Side-chain changes in a nanobody against a bacterial four-helix bundle protein

The binder covers a helical surface of a bacterial four-helix bundle protein, where leucine, isoleucine, alanine and tyrosine side chains lie among polar and basic ones. It is a nanobody of 114 residues. All structures and binding changes described here are computed, and none is confirmed by measurement.

Target sequence: MIFPSDERYALSDQLKRSANAIIANIAESHGRYAYKDKVRVLYIARGEIVETRSHLAVAYGRDYIKQSTFTDLNRRYTMLTQSLNLYIKNLQSK

Starting binder sequence: DVQLQESGGGLVQAGGSLRLSCAASGSSLSDILTGWWRQAPGKEREFVARINLFGTTTLADSVKGRFTISIDSAENTLALQMNRLKPEDTAVYYCFAFSGGFYWGQGTQVTVSS

Folding the sequences together gives this model.
């Protein structure tokens, strides 16, 4: 996957920030001791996924990215959402 | 389940370089969140580097400009190129992946002598 060379578009910056926040919050949850704190941080990550997918949809609607790129990223974020929900469920069962 | 195996650690003099590799099976690294953490003796595990699903890399401030992270999709391996190593980089380095949970390799020791 390759973005245009000018990734400084305002939308591109928003995508980068929200996408990086997903990973940051998932990683931060690993360092939290209490399972409730882990889950709280993971809920923040889930919200960032929704934000990222919203920015992705806008980028596609404005023709900033190809349909093939949108389809592939959308599939990947669907998989990530499923992974995150499974992990949260597993933590809550402890 | 994702299985991860690190390699490439060792003893190196300050200012030197090492390249760590993490072989993955069970999932394509391009489809999941992956990166490197490290743990120095007596310290908590700390973030080193990661790649998001766009392929955008993020590095910890302490390693920016010295370390580079990349994925070889054909080999399904994650690499960490470490340049201008410092004694404070001494740690066990762990490859991680997030896929329904955290998966960790067994770690590879990096020791930087002054």
């Amino acid at each position: 996957m390759i973005f245009p060379s000018d990734e400084r578009y305002a939308l591109s910056d928003q995508l980068k920030r929200s996408a990086n926040a997903i990973i940051a919050n998932i990683a931060e949850s690993h360092g939290r001791y209490a399972y409730k704190d882990k889950v709280r941080v993971l809920y923040i990550a889930r919200g960032e996924i929704v934000e990222t997918r919203s920015h992705l949809a806008v980028a596609y609607g404005r023709d900033y990215i190809k349909q093939s790129t949108f389809t592939d990223l959308n599939r990947r974020y669907t998989m990530l959402t499923q992974s995150l929900n499974l992990y949260i469920k597993n933590l809550q069962s402890k | 389940d994702v299985q991860l195996q690190e390699s490439g650690g060792g003893l190196v003099q300050a200012g030197g370089s090492l390249r760590l590799s993490c072989a993955a099976s069970g999932s394509s690294l391009s489809d999941i969140l992956t990166g490197w953490w490290r743990q120095a003796p007596g310290k908590e595990r700390e973030f080193v580097a990661r790649i998001n699903l766009f392929g955008t890399t993020t590095l910890a401030d302490s390693v920016k400009g010295r370390f580079t992270i990349s994925i070889d999709s054909a080999e399904n391996t994650l690499a960490l190129q470490m340049n201008r190593l410092k004694p404070e980089d001494t740690a066990v380095y762990y490859c991680f992946a997030f896929s329904g949970g955290f998966y960790w390799g067994q770690g590879t020791q990096v020791t930087v002598s002054s």

Numbering is sequential along each chain and follows no antibody scheme. Each candidate is made from the running best, initially the starting design, and compared with it. Changes always refer to the binder.

The first candidate is L53F+F98Y+G100A+G101A. In CDR2, L53 packs against target R76, Y77 and L80 and makes a backbone hydrogen bond to R76. In CDR3, F98 lies against target I26, L80, S83, L84 and Y87, the G100 backbone bonds to S83, and G101 grazes Y87. The variant's predicted affinity is far lower than that of the running best. No reliable bound arrangement emerges. Added bulk may crowd the interface, but no single change can be blamed, and the starting design stays.

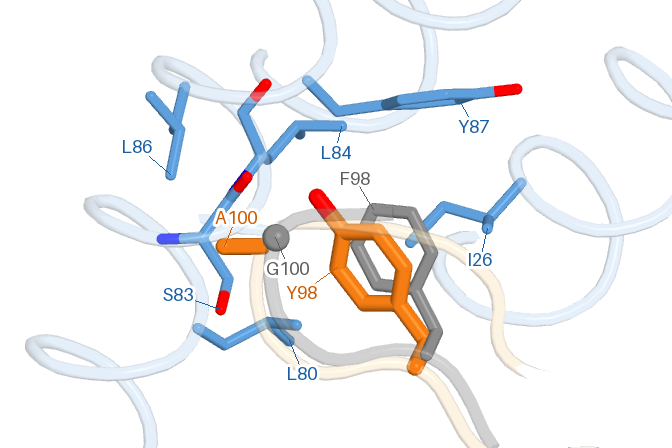
F98Y and G100A laid onto the earlier design's pose near target I26, L80, S83, L84 and Y87, with old side chains gray, new ones orange and target residues blue. These views use one predicted model apiece and draw its polar contacts as dashes; the text counts only contacts that most of the models share.

N52T changes a CDR2 asparagine that hydrogen-bonds to target N20 and packs against I23. Once it is in place, the binder is predicted to bind much more tightly. T52 rests on target A19, while binder R50 and T58 now hydrogen-bond to N20. Threonine's methyl group probably suits the small nonpolar alanine, and its shorter reach may leave N20 free for other partners. N52T is carried forward.

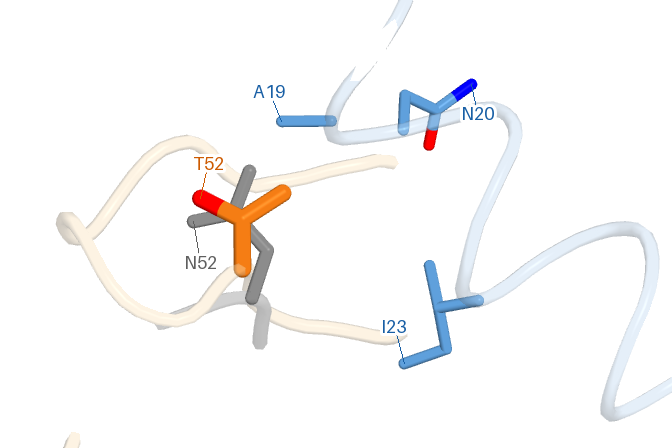
N52T with target A19, N20 and I23.

In S30D+F54H+F98W+G101A, the first change falls in CDR1, where the S30 backbone bonds to target R76. F54 in CDR2 contacts target M1, L15, K16, A19, L73 and Y77, while F98 and G101 sit as before. Here the changes keep predicted binding about steady. D30 retains the backbone bond, and W98 covers the same residues as phenylalanine. H54 hydrogen-bonds to target Y77 but leaves K16 and A19, and binder G100 loses its bond to S83. Gains and losses may cancel, and the running best is unchanged.

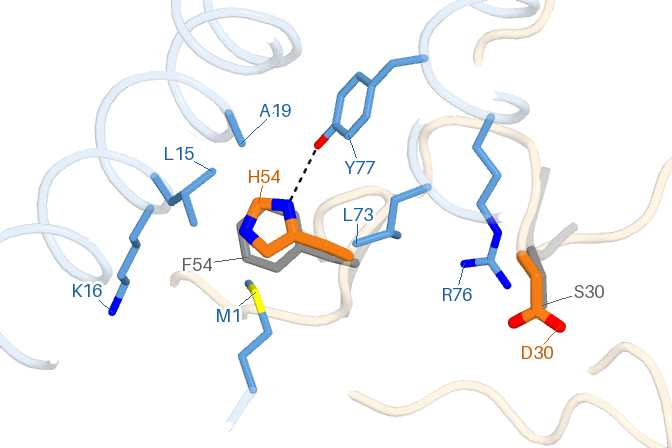
F54H and S30D with target M1, L15, K16, A19, L73, R76 and Y77.

S30K+T56S+F98W+S99F revisits S30, beside target R76, and F98, in its largely hydrophobic patch. It also alters T56, which packs against target K16, and S99, which only brushes target S83. When these changes enter the running best, predicted binding improves. F99 spreads over target M79, L80 and S83, and W98 keeps I26, L80, L84 and Y87. S56 draws back from target K16, and K30 keeps the backbone bond despite bringing positive charge near target R75 and R76. The extra nonpolar packing is a plausible source of the gain, although the changes are not separated. All four are carried forward.

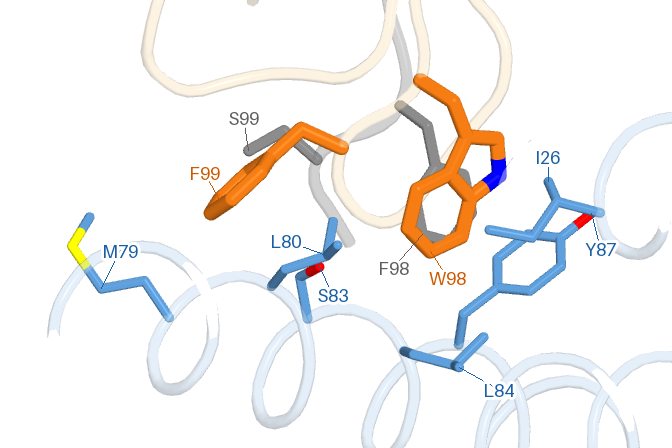
F98W and S99F with target I26, M79, L80, S83, L84 and Y87.

D31Q+F99W+G100A+G101L replaces D31, which forms a salt bridge with target R76, along with F99 on target M79, L80 and S83 and the glycines beside target S83 and Y87. For this variant, predicted affinity falls sharply. Q31 merely grazes target R75, W99 and A100 preserve the earlier contacts, and L101 finds no lasting partner. Losing the charge pair may be costly, as may replacing flexible glycines in the loop. The candidate is set aside.

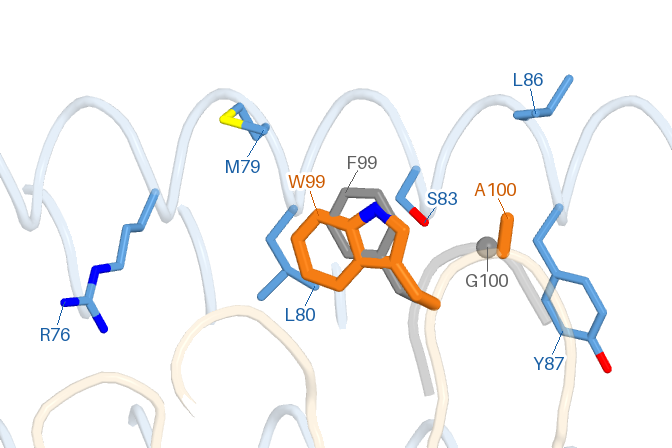
F99W and G100A with target R76, M79, L80, S83, L86 and Y87.

F102W enlarges a CDR3 ring that lies against target I26, H30 and Y87. The variant's modelled affinity is higher than that of the running best. W102 gives up target Y87 but packs against I23, I26, A27 and H30 and hydrogen-bonds to H30, which binder framework residue W104 also contacts again. The indole seems to suit this spot by offering both a broad nonpolar face and an NH donor. F102W is carried forward.

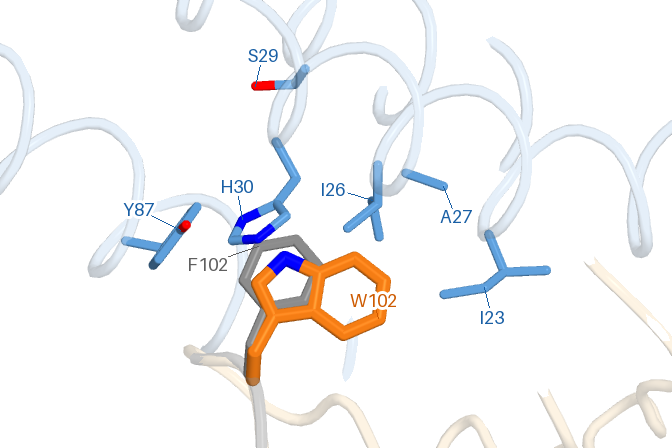
F102W with target I23, I26, A27, H30 and Y87.

G100R adds a long, charged side chain where glycine bonds to target S83 through its backbone. With this change made, the binder is expected to bind more loosely. R100 lies against target S83 and L86, but the backbone bond is gone and binder F99 leaves target M79 and L80. The new side chain apparently unsettles its neighbour, and G100 is retained.

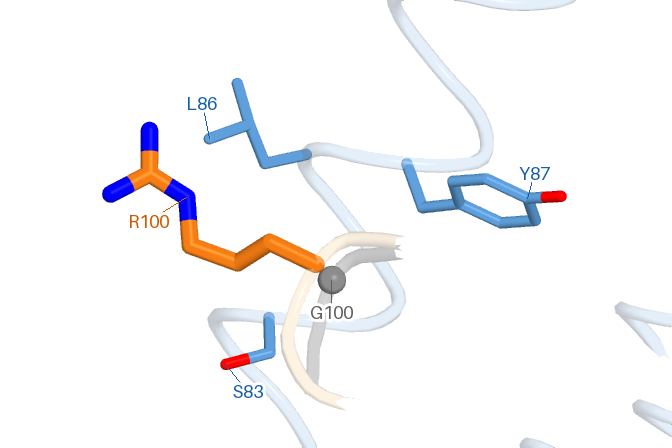
G100R with target S83, L86 and Y87.

L33F+R50Y+F96V+G101A alters L33, R50 and F96, all packed against target I23, with L33 also reaching L80. It includes G101, at the edge of target Y87. Here the changes greatly lower predicted binding. F33 adds target I22 and I26, Y50 bonds to the backbone of target N20, and A101 still only grazes Y87. V96 loses steady contact, binder W102 leaves I23, F54 leaves Y77, and G100 loses its bond to S83. Disturbed packing around target I23 may contribute, and none of the changes is kept.

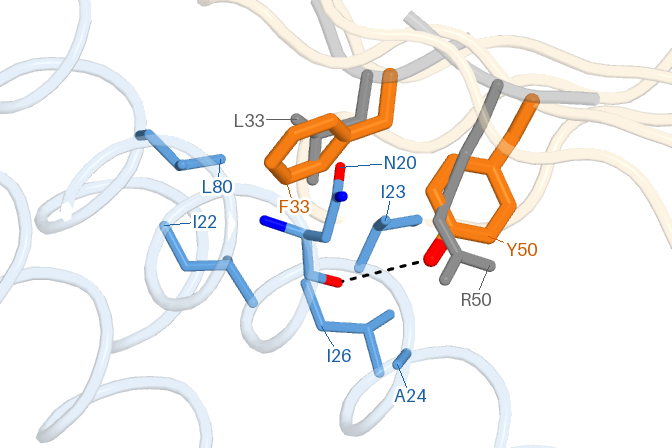
L33F and R50Y with target N20, I22, I23, A24, I26 and L80.

G100D places an acidic side chain on the glycine whose backbone bonds to target S83. When it is introduced, computed binding is greatly weakened. D100 makes only glancing contact with target S83 and Y87, and binder F99 comes away from M79, L80 and S83. Since either charge disrupts the same contacts, the loop probably depends on glycine's small size or backbone freedom. The glycine stays.

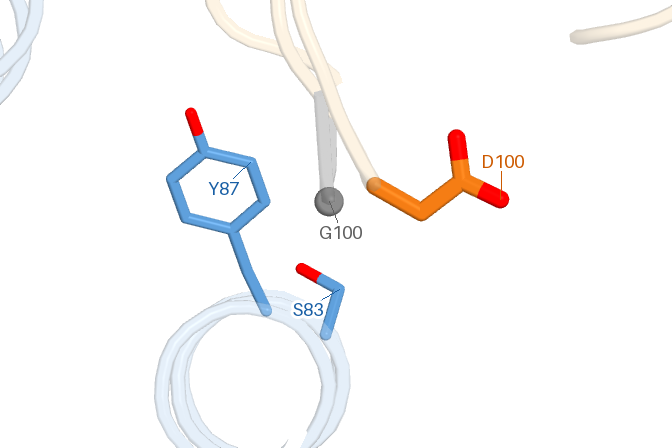
G100D with target S83 and Y87.

L53D changes the leucine that rests against target R76 and Y77 and makes a backbone bond to R76. For this variant, predicted affinity drops steeply. The model cannot place the binder with confidence, so the new contacts are unknown. Although an arginine is close, this position probably needs a well-fitting nonpolar side chain, and burying a carboxylate would be costly. L53 is retained.

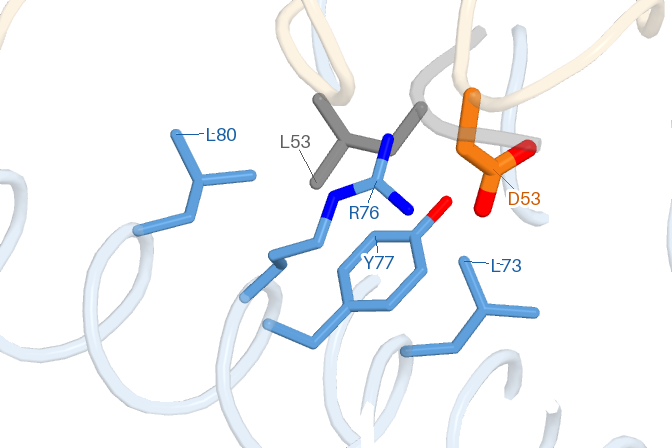
L53D laid onto the earlier design's pose, with target L73, R76, Y77 and L80.

L33F+L53F+S56K+T58I replaces the leucines on target I23 and L80 and on target R76 and Y77. It also changes S56, which skims target K16, and T58, which packs against and hydrogen-bonds to target N20. The variant's computed affinity is far below that of the running best. Again no dependable pose is found. Crowding by the rings, repulsion from target K16 and loss of the threonine hydroxyl are all possible causes. The running best stands.

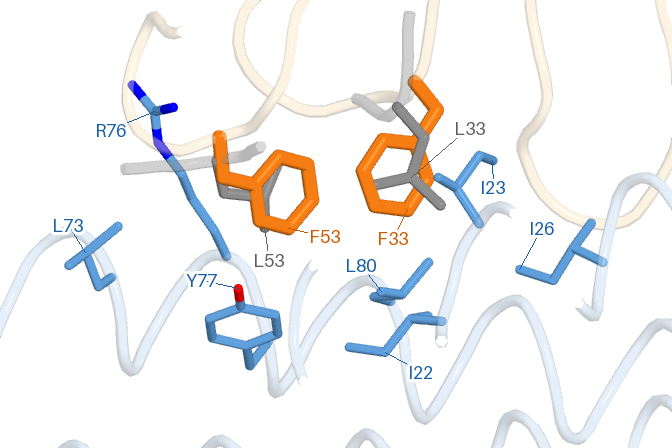
L53F and L33F with target I22, I23, I26, L73, R76, Y77 and L80.

F99V shrinks the side chain covering target M79, L80 and S83. Once valine is in place, the binder is predicted to bind less tightly. V99 hardly reaches target S83, and binder G100 loses its backbone bond. Gains elsewhere, including a salt bridge from binder D31 to target R75, evidently do not compensate. Valine seems too short to span this patch, and F99 is kept.

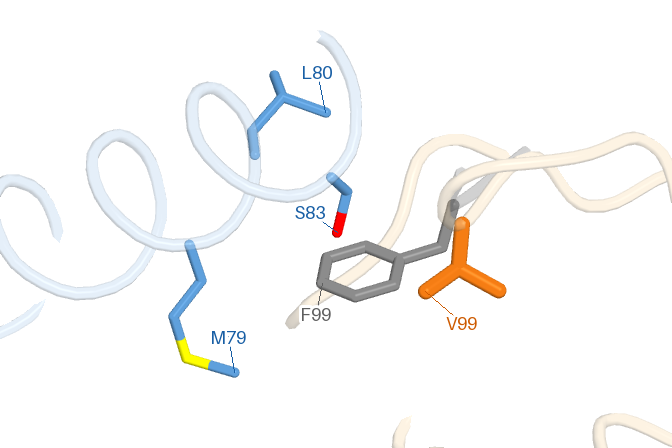
F99V with target M79, L80 and S83.

G101M replaces a glycine that only brushes target Y87. Here the change lowers predicted binding. M101 makes the same marginal contact, so the contacts do not explain the loss. An effect on loop shape is possible, and G101 remains.

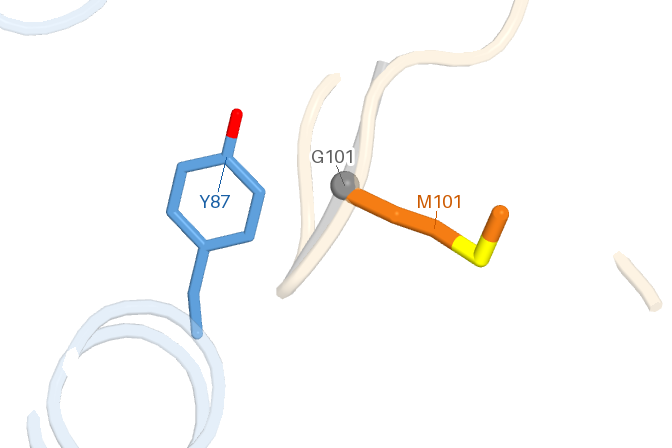
G101M with target Y87.

R50Y, now on its own, changes the CDR2 arginine that packs against target I23. When it is introduced, predicted binding is essentially unchanged. Y50 keeps target I23, packs against N20 and hydrogen-bonds to the N20 backbone. The exchange appears even, which suggests that R50Y alone does not account for the loss in L33F+R50Y+F96V+G101A. R50 stays.

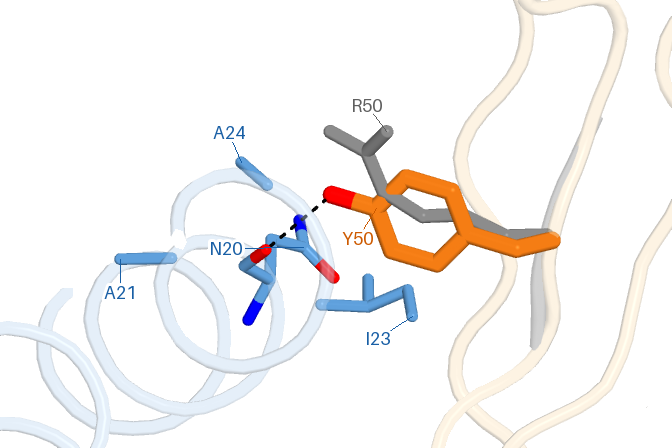
R50Y with target N20, A21, I23 and A24.

K30R+L33I+S56D+W102L alters K30, backbone-bonded to target R76; L33, on target I23 and L80; S56, near target K16; and W102, on target I23, I26, A27 and H30. For this variant, expected affinity falls a long way. R30 and I33 keep the earlier contacts, and D56 gains a salt bridge to target K16 and a hydrogen bond to N20. L102, however, loses target I23, A27 and the bond to H30, while binder F99 leaves M79 and L80. The lost packing plausibly outweighs the polar gains, though no change is isolated. The candidate is dropped.

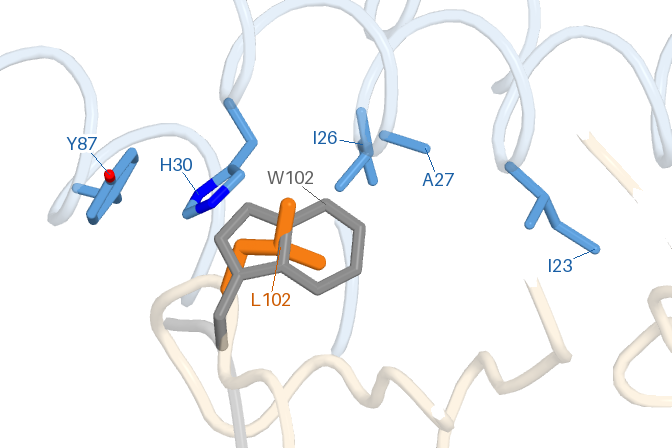
W102L with target I23, I26, A27, H30 and Y87.

R50W puts an indole in place of the arginine lying against target I23. The variant's predicted affinity is about the same as that of the running best. W50 packs against target N20 and I23 and hydrogen-bonds to N20, while binder W102 loses I23. The position seems to accept several large side chains without benefit, and R50 is again retained.

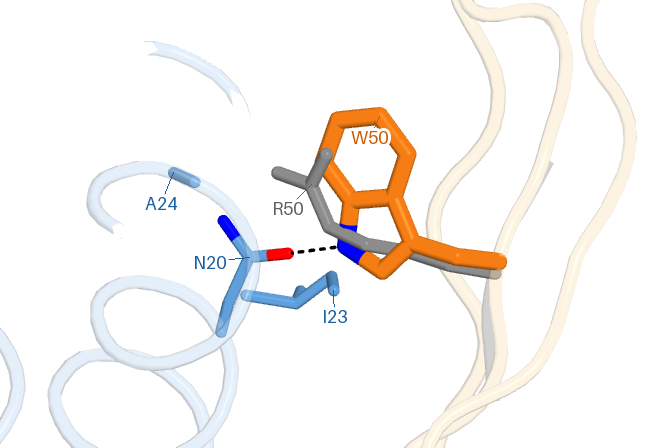
R50W with target N20, I23 and A24.

F96L changes a CDR3 phenylalanine that packs against target I23. With leucine there, the binder is predicted to bind more loosely. L96 scarcely reaches target I23, binder W102 loses that residue, and binder W104 leaves target H30. The ring probably supports the neighbouring tryptophans as well as touching the target. F96 is kept.

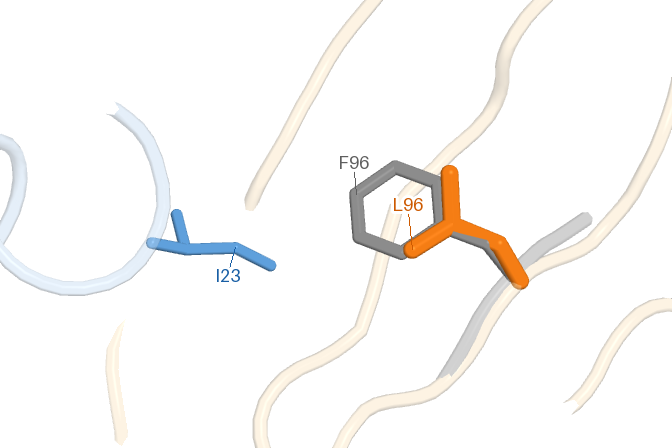
F96L with target I23.

The best design overall is S30K+N52T+T56S+F98W+S99F+F102W. Its interface is modelled with confidence, and it is predicted to bind far more tightly than the starting design.

Final binder sequence: DVQLQESGGGLVQAGGSLRLSCAASGSSLKDILTGWWRQAPGKEREFVARITLFGSTTLADSVKGRFTISIDSAENTLALQMNRLKPEDTAVYYCFAWFGGWYWGQGTQVTVSS

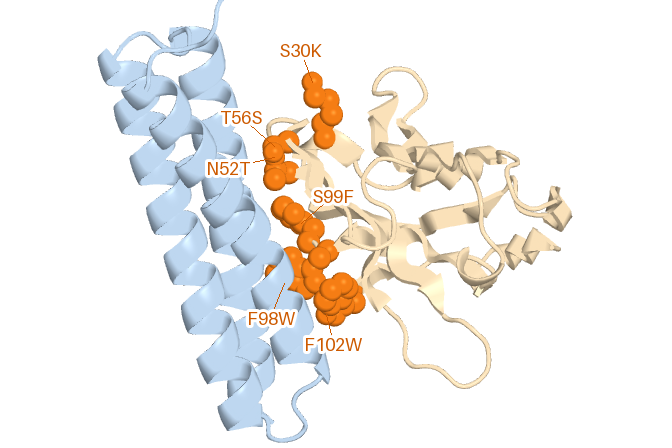
The whole final complex, with the target pale blue, the binder pale orange and side chains that differ from the start shown as orange spheres.

The predictions favor a binder that covers this target's nonpolar surface with aromatic CDR3 side chains: F96 on target I23, F99 across M79, L80 and S83, and W102 over I23, I26 and A27 with a hydrogen bond to H30. Binder W98 covers target I26, L80, L84 and Y87, although its advantage over phenylalanine is not isolated. In CDR2 they favor a small threonine at 52 against target A19 and leucine at 53 against R76 and Y77. Binder L33 on target I23 and L80, F54 around L15 and L73, the T58 bond to N20 and the D31 salt bridge to R76 also carry the modelled interface, but are changed only in combinations. Binder position 50 tolerates arginine, tyrosine or tryptophan. The predictions argue against smaller side chains at binder positions 96 and 99, an acid at 53, and charge or bulk in place of G100 and G101, and new polar contacts do not appear to make up for lost packing.